Mutating a nanobody against a ParB family protein

The target is a ParB/RepB/Spo0J family partition protein from Lachnospiraceae: MINENLMCPSAHNEPGTGSVLVKLEELHSFKEHPFKVERNQELFELRRSIEQEGILVPLLVRKNPYGDGYEIIAGHRRKEAALWAGLENAPVMIRELNNEQAIIAMVDSVRP

The starting nanobody, numbered sequentially rather than by an antibody scheme, is: EVQLVESGGGLVQAGGSLRLSCVASGITISDDQMAWYRQPPGNERDWVATIVDEMTAYADSVKGRFTVSRDNAKNTLYLQMNSLEPEDTATYYCWDMDNNIWGQGTLVTVSS

Structure prediction before any mutation:
């Protein structure tokens, strides 16, 4: 699993340990692929949760190897729900991952 | 009426090869993150391989023996399986990860 960032803040020991806020406009789908996230009832419920509680689990991203900003490895639904909710920023965990590592991390995050 | 249909499964002796196909209709998969999973008899589905654009990743158990690819002109995802082992016996499913659509599966049986 890729979600190790909920540790004690001192274990990762920076202000905002483990996560940072990034503008949603800087978050890109992996390899700029259009990500077909439907605004259905399930996503609406996620939107409501985000409006009430914020994004509790940071998105997993890496620096965009092909341009500016970041690529989303995990959390495309959270990004879409956050956009729908009108947020400007989201908490992210930035990891240094090559393409194969990024795909493996993505698979781990969406395993059926 | 969107669907993915796998084919190419069958009975093969250990050491043999098979190529599975997954044909998409009602959607175009050329830009989608696509995966193969397999479900051995009596077990849960296990990840096999994923393709995003030209990038691929494989489960350790199949790396070097299996190759995922696609033909965008035919709207088809492939899995080339070489050096098959009895442990590869499973129902193989393709998954469009972006649209969350699964095929019905194709059975591969590898005999000793």
């Amino acid at each position: 699993m890729i979600n190790e960032n909920l540790m004690c803040p001192s274990a990762h020991n920076e202000p905002g340990t483990g996560s940072v806020l990034v503008k949603l406009e800087e978050l890109h789908s992996f390899k700029e692929h259009p990500f077909k996230v439907e605004r259905n009832q399930e996503l609406f419920e996620l939107r409501r949760s985000i409006e009430q509680e914020g994004i509790l689990v940071p998105l997993l991203v890496r620096k965009n190897p092909y341009g500016d900003g970041y690529e989303i490895i995990a959390g495309h639904r959270r990004k879409e729900a956050a956009l729908w909710a009108g947020l400007e920023n989201a908490p992210v965990m930035i990891r240094e991952l090559n393409n194969e590592q990024a795909i493996i991390a993505m698979v781990d995050s969406v395993r059926p | 009426e969107v669907q993915l249909v796998e084919s190419g499964g069958g009975l093969v002796q250990a050491g043999g090869s098979l190529r599975l196909s997954c044909v998409a209709s009602g959607i175009t998969i050329s830009d989608d993150q696509m995966a193969w999973y397999r479900q051995p008899p009596g077990n849960e589905r296990d990840w096999v391989a994923t393709i995003v654009d030209e990038m691929t990743a494989y489960a350790d158990s199949v790396k070097g023996r299996f190759t995922v690819s696609r033909d965008n002109a035919k709207n088809t995802l492939y899995l080339q399986m070489n050096s098959l082992e009895p442990e590869d016996t499973a129902t193989y499913y393709c998954w469009d990860m972006d649209n969350n659509i699964w095929g019905q599966g194709t059975l591969v049986t590898v005999s000793s």

All structures and outcomes here are computational predictions, judged at the binding interface, rather than measurements.

Q: The starting design is the first reference. Its E54, in CDR2, has no steady target contact. What does E54Q do?

A: Predicted binding is about the same. Q54 also lacks a steady contact, so the charge seems to matter little in this design. The reference changes only when a variant beats it.

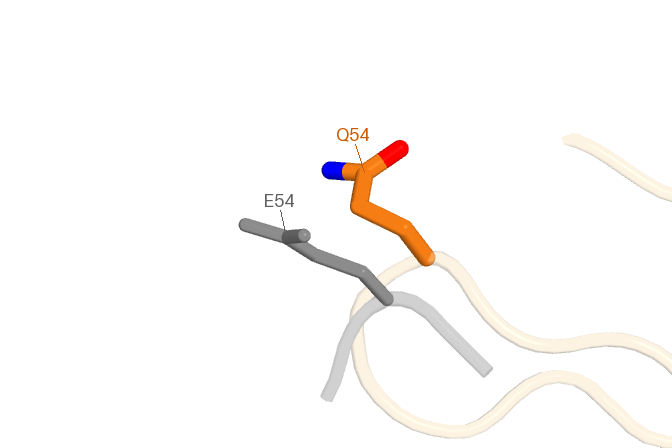
E54Q has no target residue near enough to draw; close-ups show old side chains in gray, new ones in orange and target residues in blue. Only one of the repeated predictions is pictured each time, with dashes for its possible hydrogen bonds; some don't hold up in repeat predictions, and the text doesn't count them.

Q: The binder's D31 (CDR1) makes a backbone hydrogen bond to target H33, T56 (CDR2) grazes target E100 and I103, and N99 (CDR3) grazes target K36. How do D31A, T56F and N99A fare together?

A: The variant is a poorer predicted binder, with no reliable placement on the target. The bulky F56 may crowd the interface, but no mutation can be singled out.

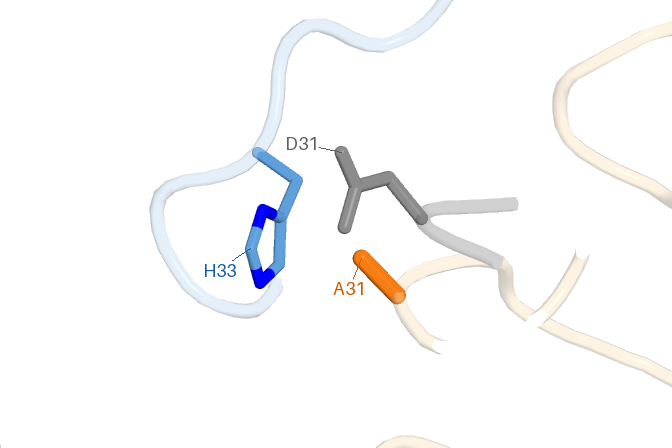
D31A with target H33.

Q: M55 in CDR2 rests against target K31 and N99. What follows from M55I?

A: It is an equally good predicted binder. I55 keeps those contacts and reaches target I103, but the added hydrophobic packing brings no evident benefit.

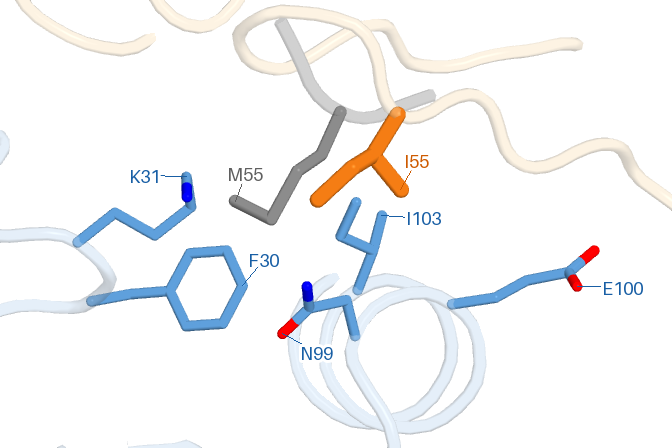
M55I among target F30, K31, N99, E100 and I103.

Q: In CDR2, T50 packs against target I103, D53 forms a salt bridge with target K31, and T56 brushes target E100 and I103. What about T50K, D53Y and T56R?

A: Together they make a poorer predicted binder that cannot be docked with confidence. Losing the salt bridge or putting positive charges beside a hydrophobic residue could each contribute.

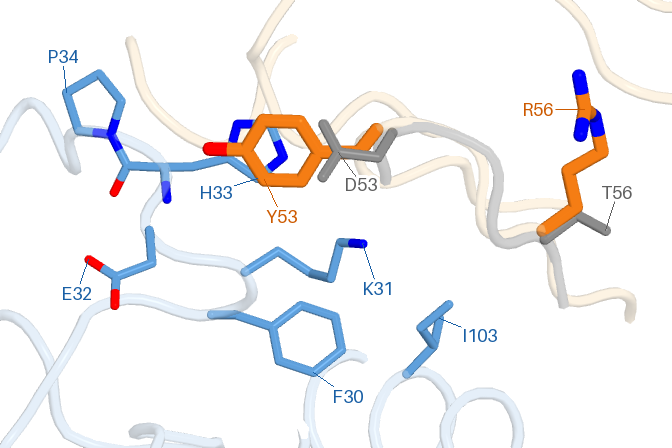
D53Y and T56R, overlaid on the reference pose, near target K31, H33 and I103.

Q: The binder's N99 lightly touches target K36. How does N99D compare?

A: Predicted binding holds level. D99 forms a salt bridge with K36, while the binder's D53 stops packing against target K31. The changes may offset each other, or an exposed ion pair may be worth little.

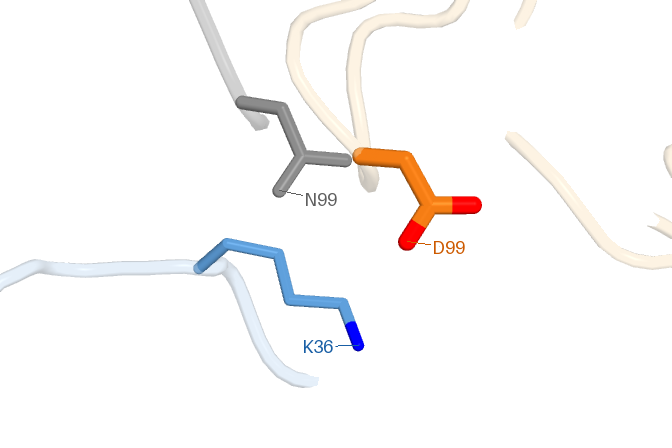
N99D with target K36.

Q: D31 has its backbone hydrogen bond to target H33, M55 meets target K31 and N99, and W95 in CDR3 lies against target V110 and P112. What do D31S, M55L and W95M do?

A: A poorer predicted binder results, and its pose is uncertain. Methionine lacks the broad ring that covers valine and proline, a plausible cause that this variant does not isolate.

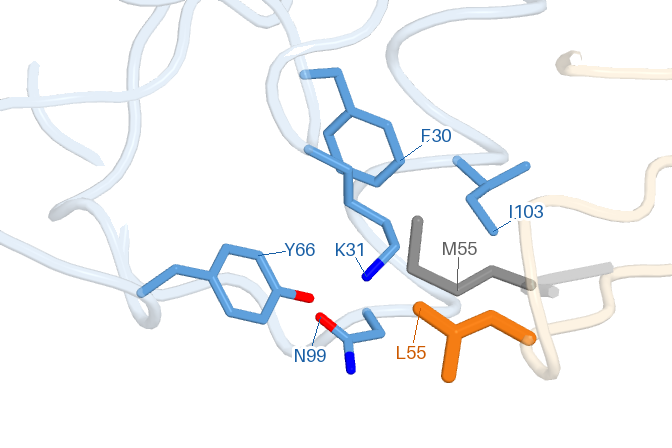
M55L among target F30, K31, Y66, N99 and I103.

Q: T50 sits against I103 on a target helix. What happens with T50I alone?

A: This is a poorer predicted binder, for which no dependable pose emerges. Isoleucine suits a hydrophobic neighbor in principle, so the site may be short of room or may depend on threonine's hydroxyl.

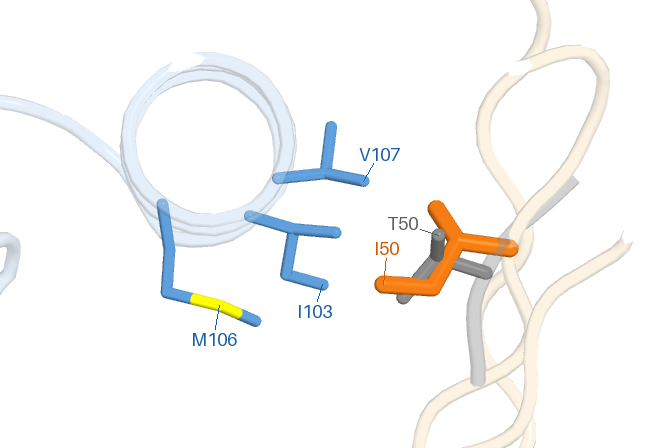
T50I beside target I103, M106 and V107.

Q: T28 in CDR1 has no steady contact, while in CDR2, V52 packs against target F30 and I103, and A57 against I103. How do T28H, V52E and A57K fare?

A: The combination is a poorer predicted binder and has no convincing placement. Two small nonpolar residues become charged against a hydrophobic surface, which is probably costly, though their shares are unknown.

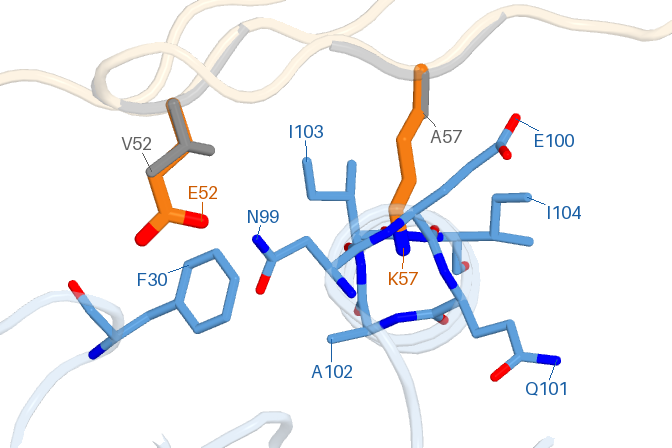
V52E and A57K, overlaid on the reference pose, near target F30, E100, I103 and I104.

Q: D32 in CDR1 makes no lasting target contact. What does D32E change?

A: The variant is neither a better nor a poorer predicted binder. The longer acid still finds no steady partner.

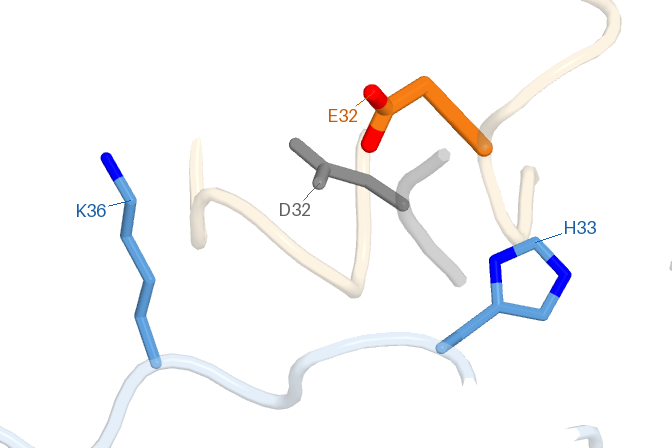
D32E near target H33 and K36.

Q: D98 in CDR3 skims the target loop at P34, F35 and K36. What is the effect of D98V?

A: Predicted binding stays much as it is. V98 only brushes P34 and K36, probably too lightly for its hydrophobic surface to count.

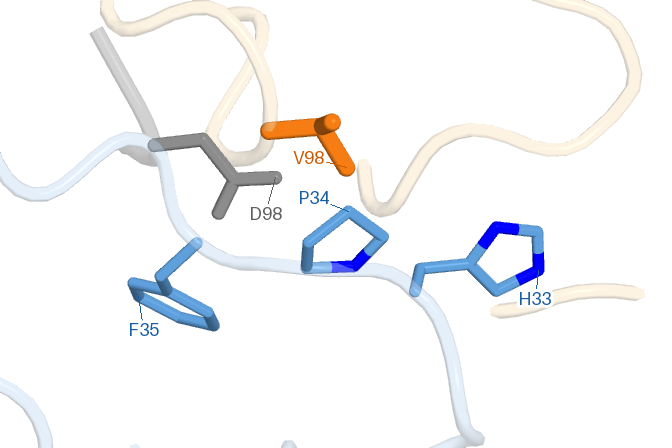
D98V near target H33, P34 and F35.

Q: The binder's N99 just reaches target K36. What comes of N99R?

A: It is a comparable predicted binder. R99 still grazes K36. Since both charges are tolerated beside this lysine, the position appears to contribute little.

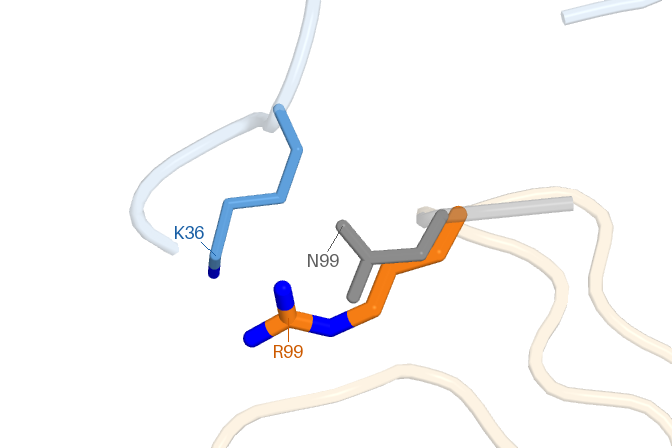
N99R with target K36.

Q: T28 does not steadily touch the target. How does T28I fare?

A: Predicted binding is essentially unchanged. I28 likewise stays clear, so its extra nonpolar surface presumably has nothing to cover.

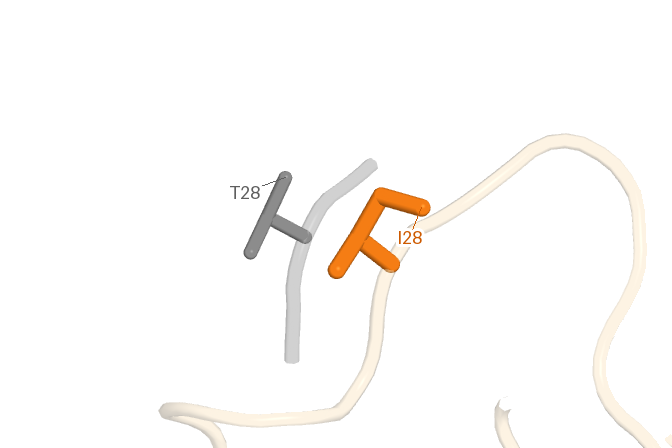
T28I, with no target residue close enough to show.

Q: T50 contacts target I103. What does T50Q do?

A: It gives a poorer predicted binder whose position on the target is unresolved. Isoleucine and glutamine each lose ground here, as does the variant containing lysine. All are larger than threonine, suggesting limited space.

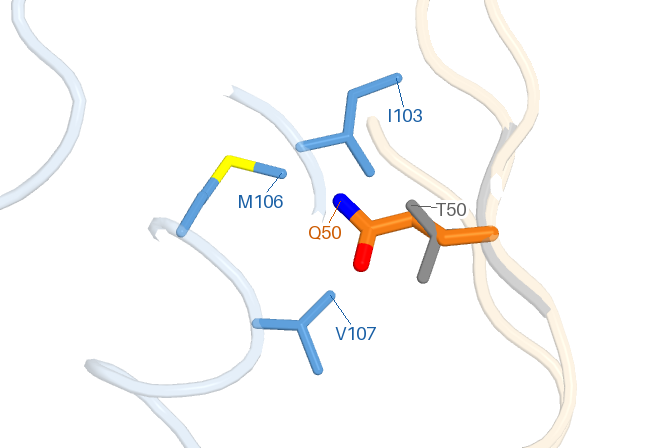
T50Q, overlaid on the reference pose, beside target I103, M106 and V107.

Q: M55 packs against target K31 and N99. What is the result of M55E?

A: The variant is a better predicted binder and becomes the reference. E55 packs against target N99 and hydrogen-bonds to it, although the binder's D53 loses its packing and salt bridge with K31. This polar spot seems to reward a hydrogen-bond acceptor more than the extra packing isoleucine offers.

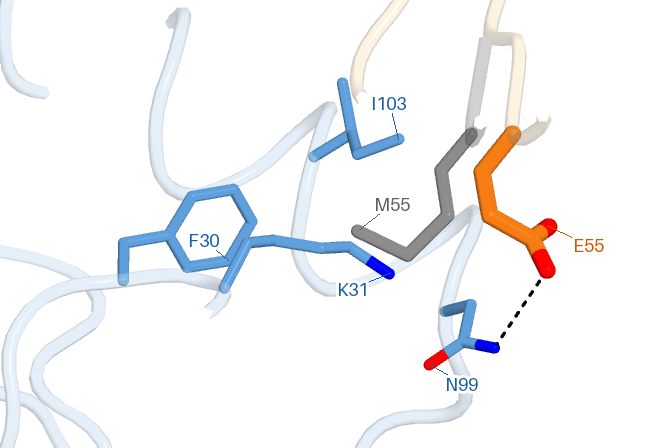
M55E among target F30, K31, N99 and I103.

Q: In this reference, D31 makes a backbone hydrogen bond to target H33, D53 packs against and hydrogen-bonds to H33, and Y58 in CDR2 grazes target E100. What do D31N, D53Q and Y58R do?

A: They yield a better predicted binder, and all three are carried forward. N31 keeps the backbone bond, Q53 hydrogen-bonds to the backbone of target K31, and R58 only grazes E100. The binder's D98 now packs against and hydrogen-bonds to H33. The rearranged bonds may explain the gain, but no single mutation can be credited.

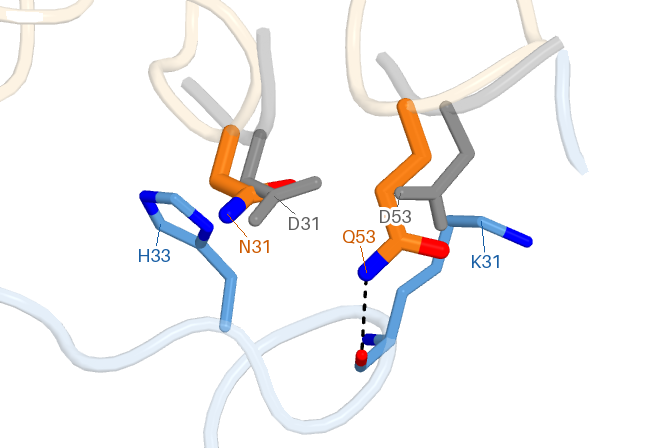
D53Q and D31N with target K31 and H33.

Q: T56 lightly touches target E100 and I103. How does T56S compare?

A: It is a similar predicted binder, and the reference stands. S56 keeps the light contacts, and the binder's A57 gains packing with target I104. Threonine's methyl group appears dispensable.

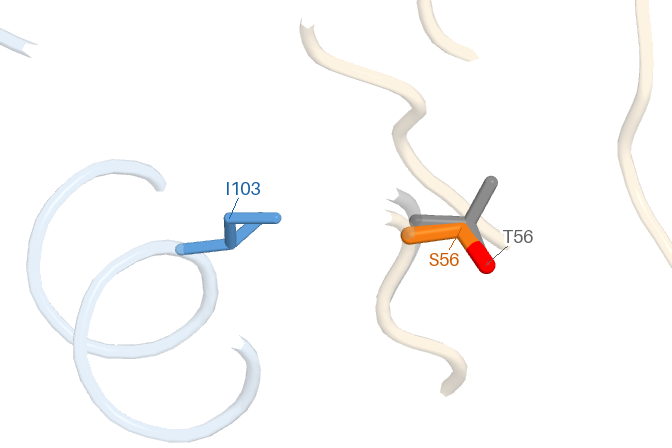
T56S near target I103.

Q: V52 now lies against target F30, K31 and I103. What follows from V52I?

A: A better predicted binder emerges and takes over as the reference. I52 keeps F30 and I103 and trades K31 for target M106. Elsewhere, E55 gains a salt bridge with K31, and T50 loses a contact with target V107. The extra carbon probably fills the hydrophobic patch more fully.

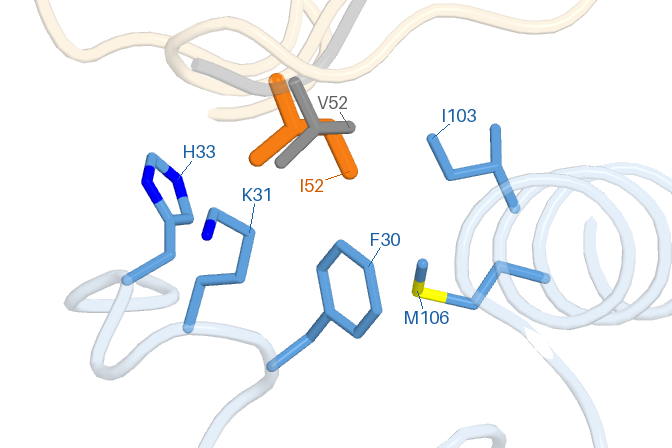
V52I among target F30, K31, H33, I103 and M106.

Q: Q33 in CDR1 rests on target F35. What does Q33M do?

A: This is a far better predicted binder, and it becomes the reference. M33 keeps F35 and adds target M106. Methionine is about as long as glutamine but nonpolar, so it probably bridges the target's loop and helix without burying a polar amide.

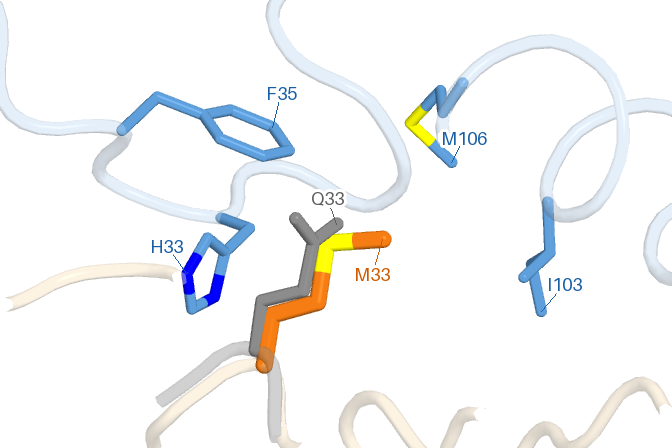
Q33M among target H33, F35, I103 and M106.

Q: D32 now brushes target H33. What is the effect of D32A?

A: Predicted binding shows no real change, so the mutation is not kept. A32 brushes H33 too, suggesting that the acid adds little.

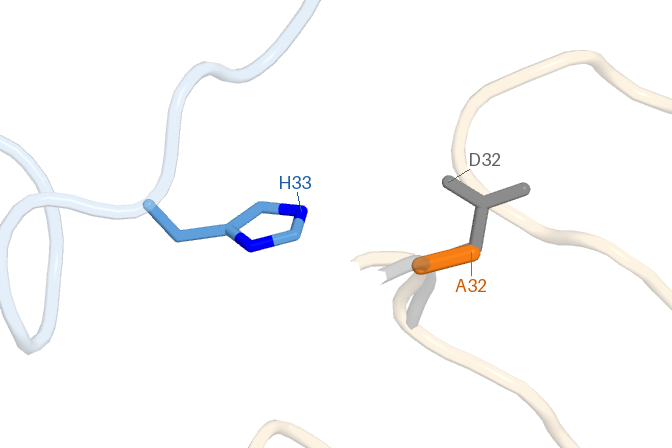
D32A near target H33.

The best design carries D31N, Q33M, V52I, D53Q, M55E and Y58R. It is a far better predicted binder than the start, with a confidently modelled interface: EVQLVESGGGLVQAGGSLRLSCVASGITISNDMMAWYRQPPGNERDWVATIIQEETARADSVKGRFTVSRDNAKNTLYLQMNSLEPEDTATYYCWDMDNNIWGQGTLVTVSS

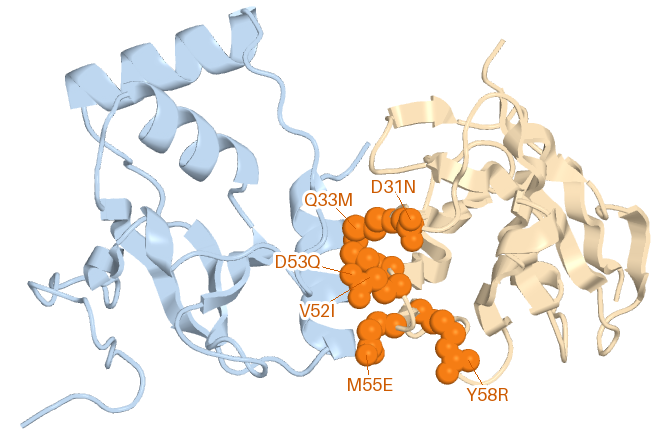
The final complex, with the target in pale blue, the binder in pale orange and side chains that differ from the start as orange spheres.

The predictions favor nonpolar side chains against the target's helical I103, M106 and V107 and its loop residues F30 and F35. Methionine at binder position 33 gives the largest step, and isoleucine at 52 also helps. Beside them, the small T50 and A57 meet target I103. Binder W47 covers target I104 and V107, W95 covers V110 and P112, and Y37 and W102 also meet P112, though none of these aromatics is tested alone.

Around this core, the models favor polar partners. Binder E55 hydrogen-bonds to target N99 and, like E54, forms a salt bridge with K31. Binder Q53 bonds to the K31 backbone, D98 to target H33 and N99 to target K36, while K63 pairs with target E100. The single mutations tried at binder positions 28, 32, 54, 56, 98 and 99 make little difference in the designs that receive them.

The predictions argue against enlarging binder T50. Less certainly, since the evidence comes from combined mutations, they disfavor charges at 52 and 57, bulk at 56 and loss of the ring at 95.